Scientist: The target is L-2-amino-thiazoline-4-carboxylic acid hydrolase from Eubacteriales, or possibly one domain of it.

Target sequence: MVKEYSKDQNEAYNKKETYTYEEVRAMVESCMEDRARYLAFFYKVMPKELFDLYAKKALYAYGEYKANGLGFGKGHEGDPAGLAQFLVDVNGVANTLAVGNKILEKNEEYTTVRMEGKCALVQGWEKMGLSPEEVGYLCDIASYGDFGHANALGLTGTWLCASAHAGCDYCDFKIEKMKEKMIV

Starting minibinder: GETEEQAKARKKKLKELKKDPKVKELLKKAKVSIDGNSVIIKSKNKFHGESLKSDLKVAGYTKVEVEPDND

The predicted pose of the binder on its target:
Amino acid sequence: MVKEYSKDQNEAYNKKETYTYEEVRAMVESCMEDRARYLAFFYKVMPKELFDLYAKKALYAYGEYKANGLGFGKGHEGDPAGLAQFLVDVNGVANTLAVGNKILEKNEEYTTVRMEGKCALVQGWEKMGLSPEEVGYLCDIASYGDFGHANALGLTGTWLCASAHAGCDYCDFKIEKMKEKMIV
Amino acid sequence: GETEEQAKARKKKLKELKKDPKVKELLKKAKVSIDGNSVIIKSKNKFHGESLKSDLKVAGYTKVEVEPDND
Repeated sequence: MVKEYSKDQNEAYNKKETYTYEEVRAMVESCMEDRARYLAFFYKVMPKELFDLYAKKALYAYGEYKANGLGFGKGHEGDPAGLAQFLVDVNGVANTLAVGNKILEKNEEYTTVRMEGKCALVQGWEKMGLSPEEVGYLCDIASYGDFGHANALGLTGTWLCASAHAGCDYCDFKIEKMKEKMIV
Repeated sequence: GETEEQAKARKKKLKELKKDPKVKELLKKAKVSIDGNSVIIKSKNKFHGESLKSDLKVAGYTKVEVEPDND
């Protein structure tokens, strides 16, 4: 006997009415891991020198697009604390659900954001079996998105430490007023 | 090592690279020393040096180093 499910029965398989914080956090984490795999496959198939050049350009442009196309951080131009607050706000940057961004240090010259959770990009690359050296390299490439985002807002972002590299327990992103824009 | 044909191709790629407005700006902001397929880049902004390094490696320079310009 063949049984066909109704439209309503099929929809029930595809969604829940509500999700817990932990379920949403895990979905965000999964999406970030998938994004990491996209970057990693360009790395795997492109000649190394071409990947290095064009991935940096692409990630930097993507970062600029976050500000100029998507409006992320608009209203905080030239304001280190304002961009930092945007990056820790769950309604501004969903990634903080997965990695737990917080403001570490704030003064009149700069503001530092700490990412205490395991970076989902690093996690995605490690699950693919990439070496620690490759994971660190891809982390450096992905950082160009952060630089482009900050630069588009008149700010400079610097990773003081990133857990993809030996000797770093956390990822610390220092934001300060930009003196000179990168040329990528 | 490098063949005559490879060196010619590398030099041709460098010539084309120098036509890019972003590369022209980078070359104004950095000191570049070329010896064969080796390059030393001195820049006050490390990311300007790193950008040039990426471009030069695509052109075929195999040993490219970025150093601080403390002058």

Every structure and binding effect we discuss is predicted by computation rather than measured.

The binder's E25 and K29 both rest against target I183, and K29 forms a salt bridge with target E180. What's the binding outcome of E25A/K29E?

Colleague: A large predicted reduction, with no reliable bound structure. Putting a negative charge where lysine pairs with E180 could cause repulsion, though E25A may contribute too. The starting design remains our reference.

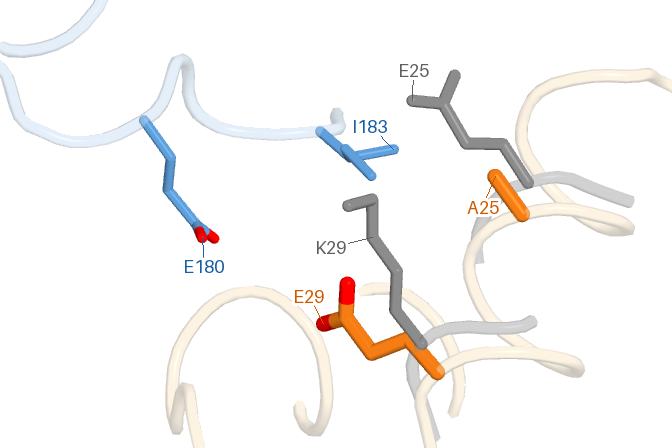
E25A/K29E beside target E180 and I183, with old side chains gray, new ones orange and target residues blue. In every panel, a dashed line is a polar contact in that particular model; only those that persist from model to model count as bonds in the text.

Scientist: Binder S51 hydrogen-bonds to the backbone of target I183. Does S51M reduce affinity?

Colleague: No, predicted affinity rises greatly, making this the reference. Methionine packs against target K56 and V184, while binder H48 takes over bonding to the I183 backbone and gains contact with target M182. The long, flexible, nonpolar side chain probably fills space that serine leaves empty.

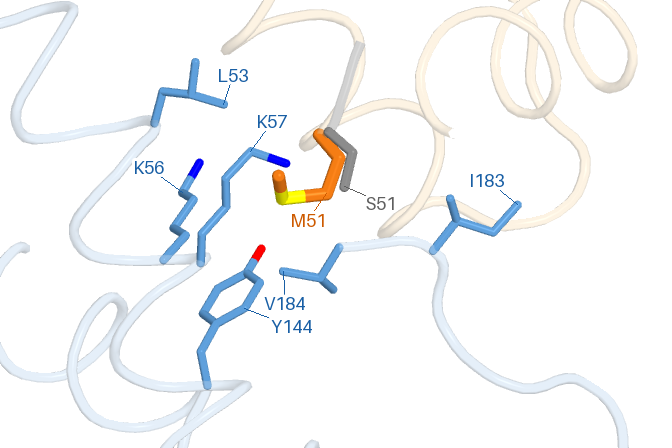
S51M with target K56, Y144, I183 and V184.

Scientist: Binder S54 hydrogen-bonds to target D52 and K56 and touches L53. Is S54A likely to strengthen binding?

Colleague: No, it's probably neutral, so the reference stands. Alanine keeps the L53 contact without the hydrogen bonds. They may add little because water can satisfy the same groups.

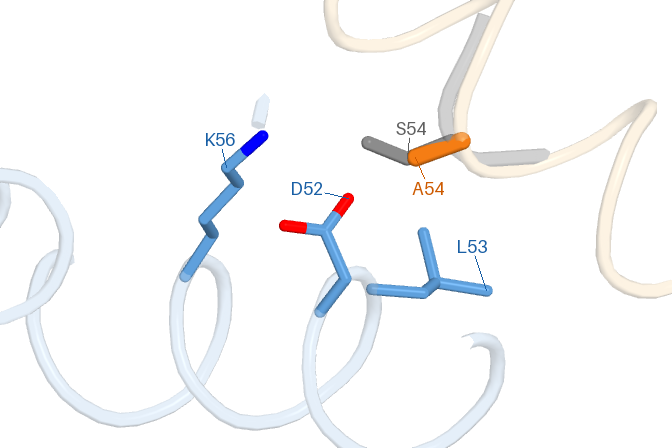
S54A with target D52, L53 and K56.

Scientist: Binder L26 lies against target I183, while binder D55 only grazes target L53. Does L26E/D55F disrupt association?

Colleague: Yes, severely in the prediction, which gives no dependable arrangement of the two proteins. A charge replacing leucine beside nonpolar I183 is a plausible cause, but I can't separate it from the added phenylalanine.

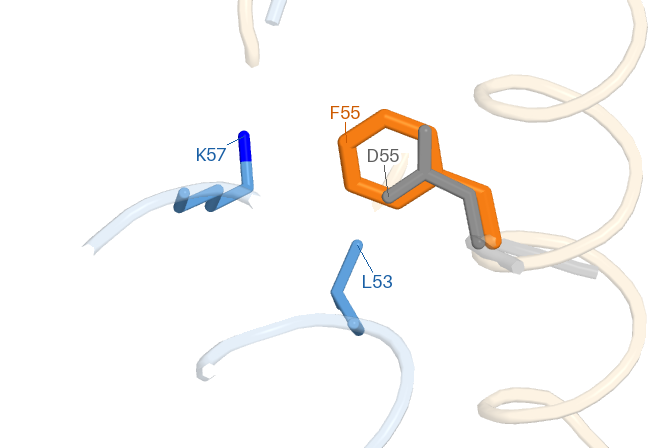
D55F near target L53 and K57, with the variant laid onto the reference's pose.

Scientist: Binder K22 touches target I183 and hydrogen-bonds to the V184 backbone, and binder F47 sits against target F147 and M182. If we swap in K22Y/F47Y, does the binder hold on any differently?

Colleague: Yes, it's predicted to hold on better, and this becomes the reference. Y22 loses the hydrogen bond but packs against target K57, I183 and V184, while Y47 keeps phenylalanine's partners. Binder M51 also reaches target Y144, and D55 settles against target L53. Broader packing may help, though this variant alone can't credit either tyrosine.

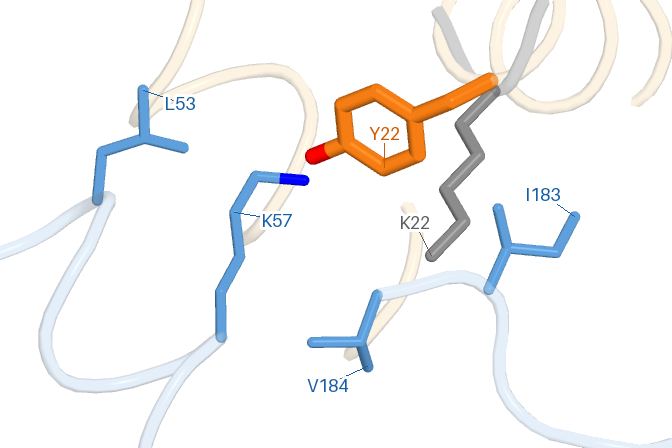
K22Y with target L53, K57, I183 and V184.

Scientist: What's the outcome of E25P, where the binder's glutamate touches target I183?

Colleague: A large drop in predicted binding. Proline still touches I183, but binder Y22 loses its contacts with target K57, I183 and V184. Proline lacks the backbone hydrogen that a helix needs, so it probably distorts the binder's second helix, which carries both positions.

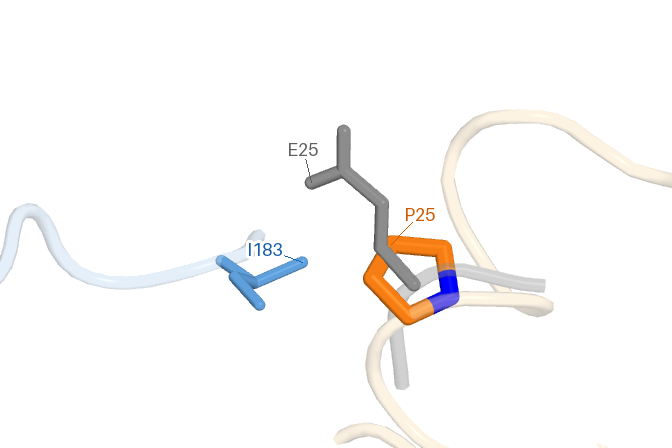
E25P beside target I183.

Scientist: Binder Y22 contacts target K57, I183 and V184, and binder D55 contacts target L53. Does Y22K/D55H reduce affinity?

Colleague: No, it raises predicted affinity and gives us a new reference. K22 again touches I183 and bonds to the V184 backbone, H55 packs against L53, and binder M51 loses target Y144. The restored bond may help, or histidine may suit leucine better than charged aspartate does. Either way, tyrosine at 22 is dispensable.

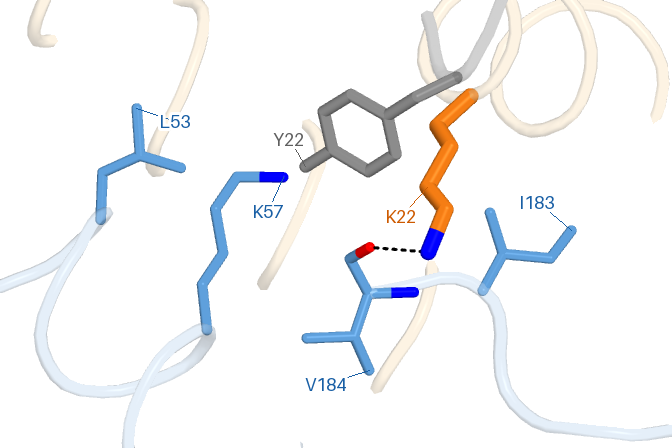
Y22K with target L53, K57, I183 and V184.

Scientist: Binder Y47 rests on target F147 and M182. Is Y47F likely to strengthen binding?

Colleague: No, it's predicted to weaken it, so Y47 stays. Phenylalanine keeps both partners, and binder N45 even gains a hydrogen bond to target E180. This isolates a benefit from tyrosine's hydroxyl, though the contacts don't explain it.

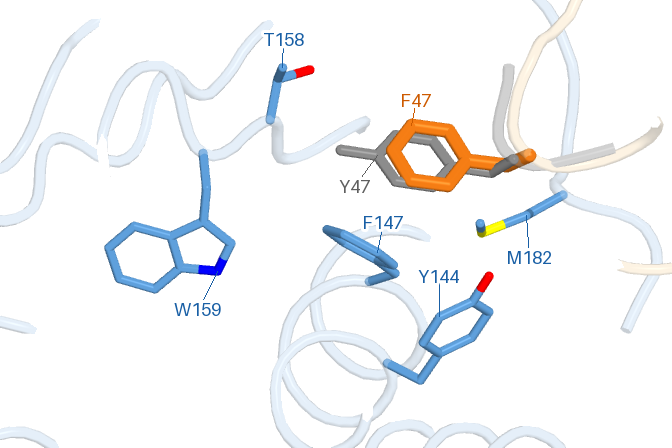
Y47F with target Y144, F147, T158, W159 and M182.

Scientist: Binder L26 touches target I183, and binder V58 nestles against target E49, L50 and L53. Does L26E/V58W disrupt association?

Colleague: Yes, modelled association is far poorer. E26 still touches I183 but sits near the like charge of target E180, and W58 keeps only L53. Binder E25 and K29 lose I183, Y47 trades target M182 for T158 and the W159 backbone, and M51 gains target Y144. Repulsion, excess bulk or both may be shifting the binder.

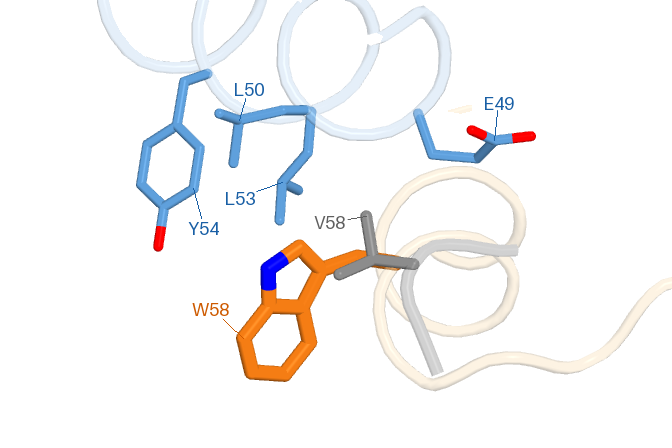
V58W with target E49, L50, L53 and Y54.

Scientist: Binder E25 contacts target I183, while binder E50 just brushes target K56 and Y144. With E25D/E50R, does the binder hold on any differently?

Colleague: Yes, it's predicted to lose much of its hold, and no trustworthy complex emerges. Aspartate is shorter and less suited to helices than glutamate, and arginine brings positive charge near K56. Either could be responsible.

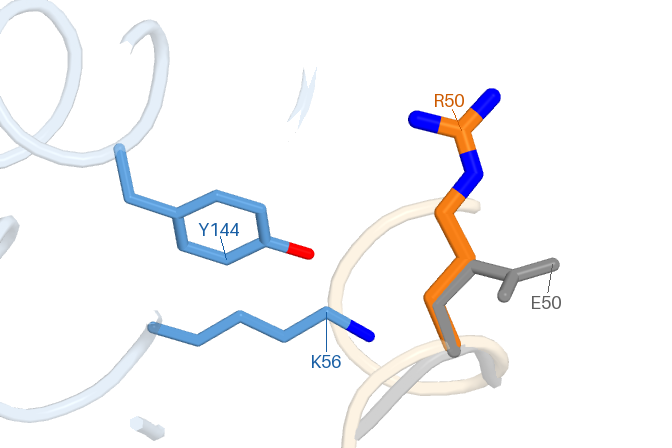
E50R near target K56 and Y144, with the variant laid onto the reference's pose.

Scientist: Binder K29 pairs with target E180 and touches I183, while binder S54 bonds to target D52 and K56 and touches L53. What's the outcome of K29E/S54G?

Colleague: A steep predicted reduction, leaving the binder's placement uncertain. Both variants containing K29E fare badly, which suggests the salt bridge matters. Neither isolates it, though, and glycine could loosen the binder's third helix.

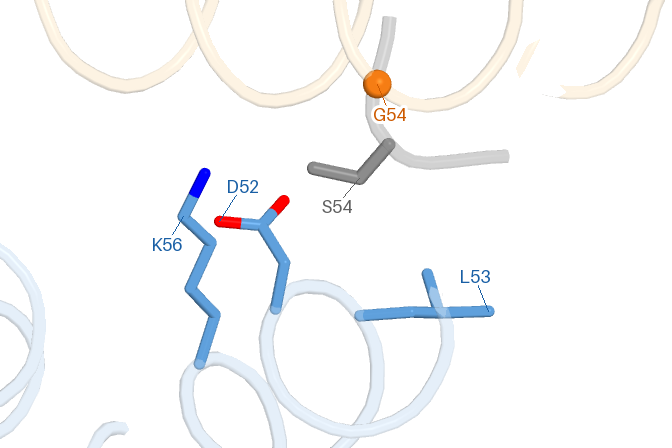
S54G with target D52, L53 and K56.

Scientist: Binder L26 and H48 both touch target I183, and H48 also bonds to its backbone and contacts M182. Does L26W/H48W reduce affinity?

Colleague: Yes, predicted affinity falls sharply. W26 keeps I183, and W48 spreads across target E180 through I183 without the hydrogen bond. Binder E25 and K29 lose I183. Binder Y47 leaves M182 and bonds to target Y144 and W159, while M51 gains Y144. Two large rings probably crowd this site, and the added contacts don't compensate.

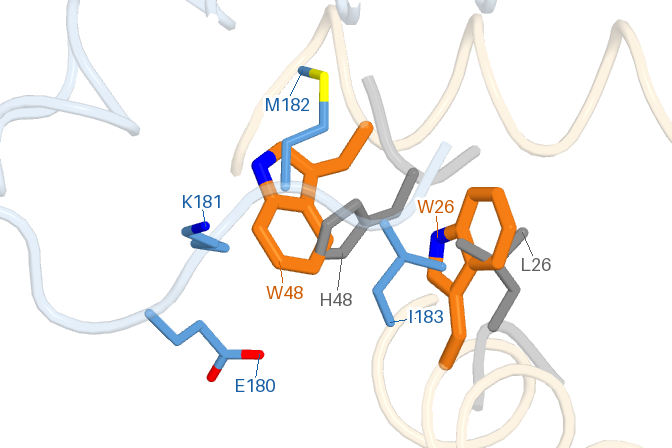
L26W/H48W with target E180, K181, M182 and I183.

Scientist: Binder M51 packs against target K56 and V184. Is M51F likely to strengthen binding?

Colleague: No, it probably weakens it greatly, and the prediction can't place the binder with confidence. Being nonpolar seems insufficient here. A rigid ring may not fit where methionine can bend.

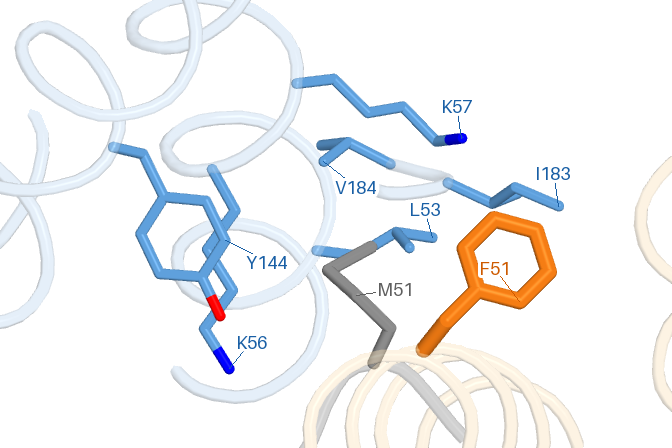
M51F with target K56, Y144, I183 and V184.

Scientist: Binder E25 touches target I183, and binder H48 contacts target M182 and I183 and bonds to the latter's backbone. Does E25I/H48I disrupt association?

Colleague: Yes, heavily in the prediction, with no convincing bound arrangement. Isoleucine's side chain can't supply histidine's hydrogen bond, and its branching near the backbone may fit either helical site poorly. The two effects can't be separated.

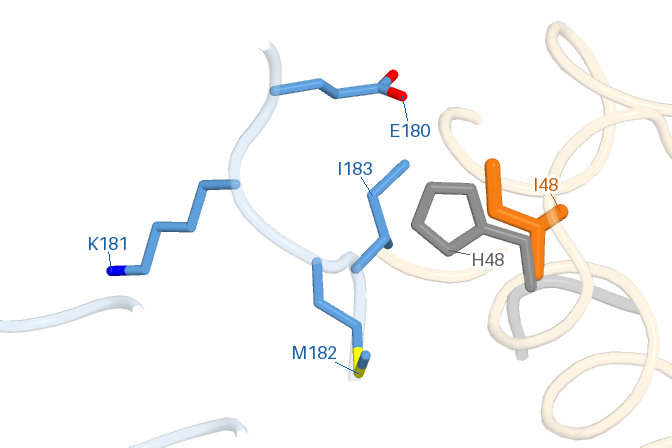
H48I near target E180, K181, M182 and I183, with the variant laid onto the reference's pose.

Scientist: Binder N37 lies in a loop with no consistent target contact, while M51 rests on target K56 and V184. With N37D/M51S, does the binder hold on any differently?

Colleague: Yes, its predicted hold is much weaker. D37 makes no consistent contact either, and S51 only skims target I183 and V184. Lost methionine packing is the likelier cause, given the gain from S51M alone.

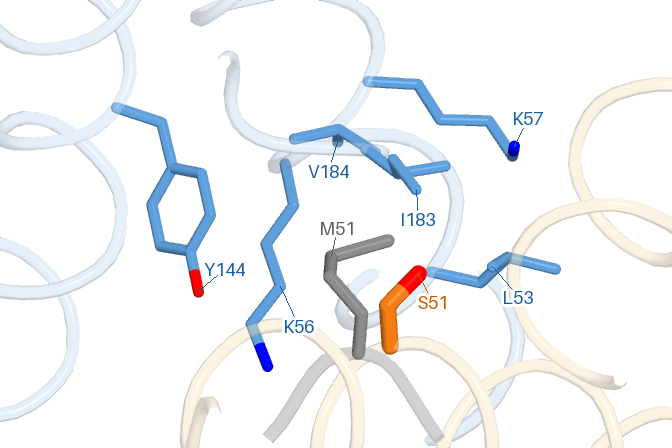
M51S with target K56, Y144, I183 and V184.

Scientist: Which design is best overall?

Colleague: The current reference, carrying F47Y/S51M/D55H. Its predicted binding is far better than the starting design's, and its interface is modelled with confidence.

Final sequence: GETEEQAKARKKKLKELKKDPKVKELLKKAKVSIDGNSVIIKSKNKYHGEMLKSHLKVAGYTKVEVEPDND

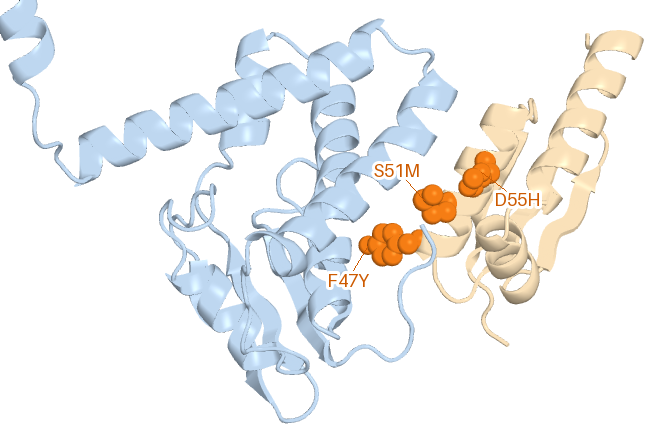
The final complex, with the target pale blue, the binder pale orange and side chains that differ from the start as orange spheres.

Scientist: What does this target want from a binder?

Colleague: The predictions favor a close fit around the target's E180 to V184 loop. Binder K22, E25, L26, K29 and H48 surround I183, with K22 and H48 bonding to the loop's backbone and positive K29 pairing with E180. The clearest preferences are flexible, nonpolar methionine at binder position 51, against target K56 and V184, and tyrosine over phenylalanine at 47, against target F147 and M182. Binder S54, H55 and compact V58 cover target L53, and alanine serves about as well at 54.

The predictions argue against proline at binder position 25 and phenylalanine or serine at 51. Less certainly, since these mutations come in pairs, they also disfavor negative charge at 26 or 29, tryptophan at 26, 48 or 58, and giving up the hydrogen-bonding side chain at 48.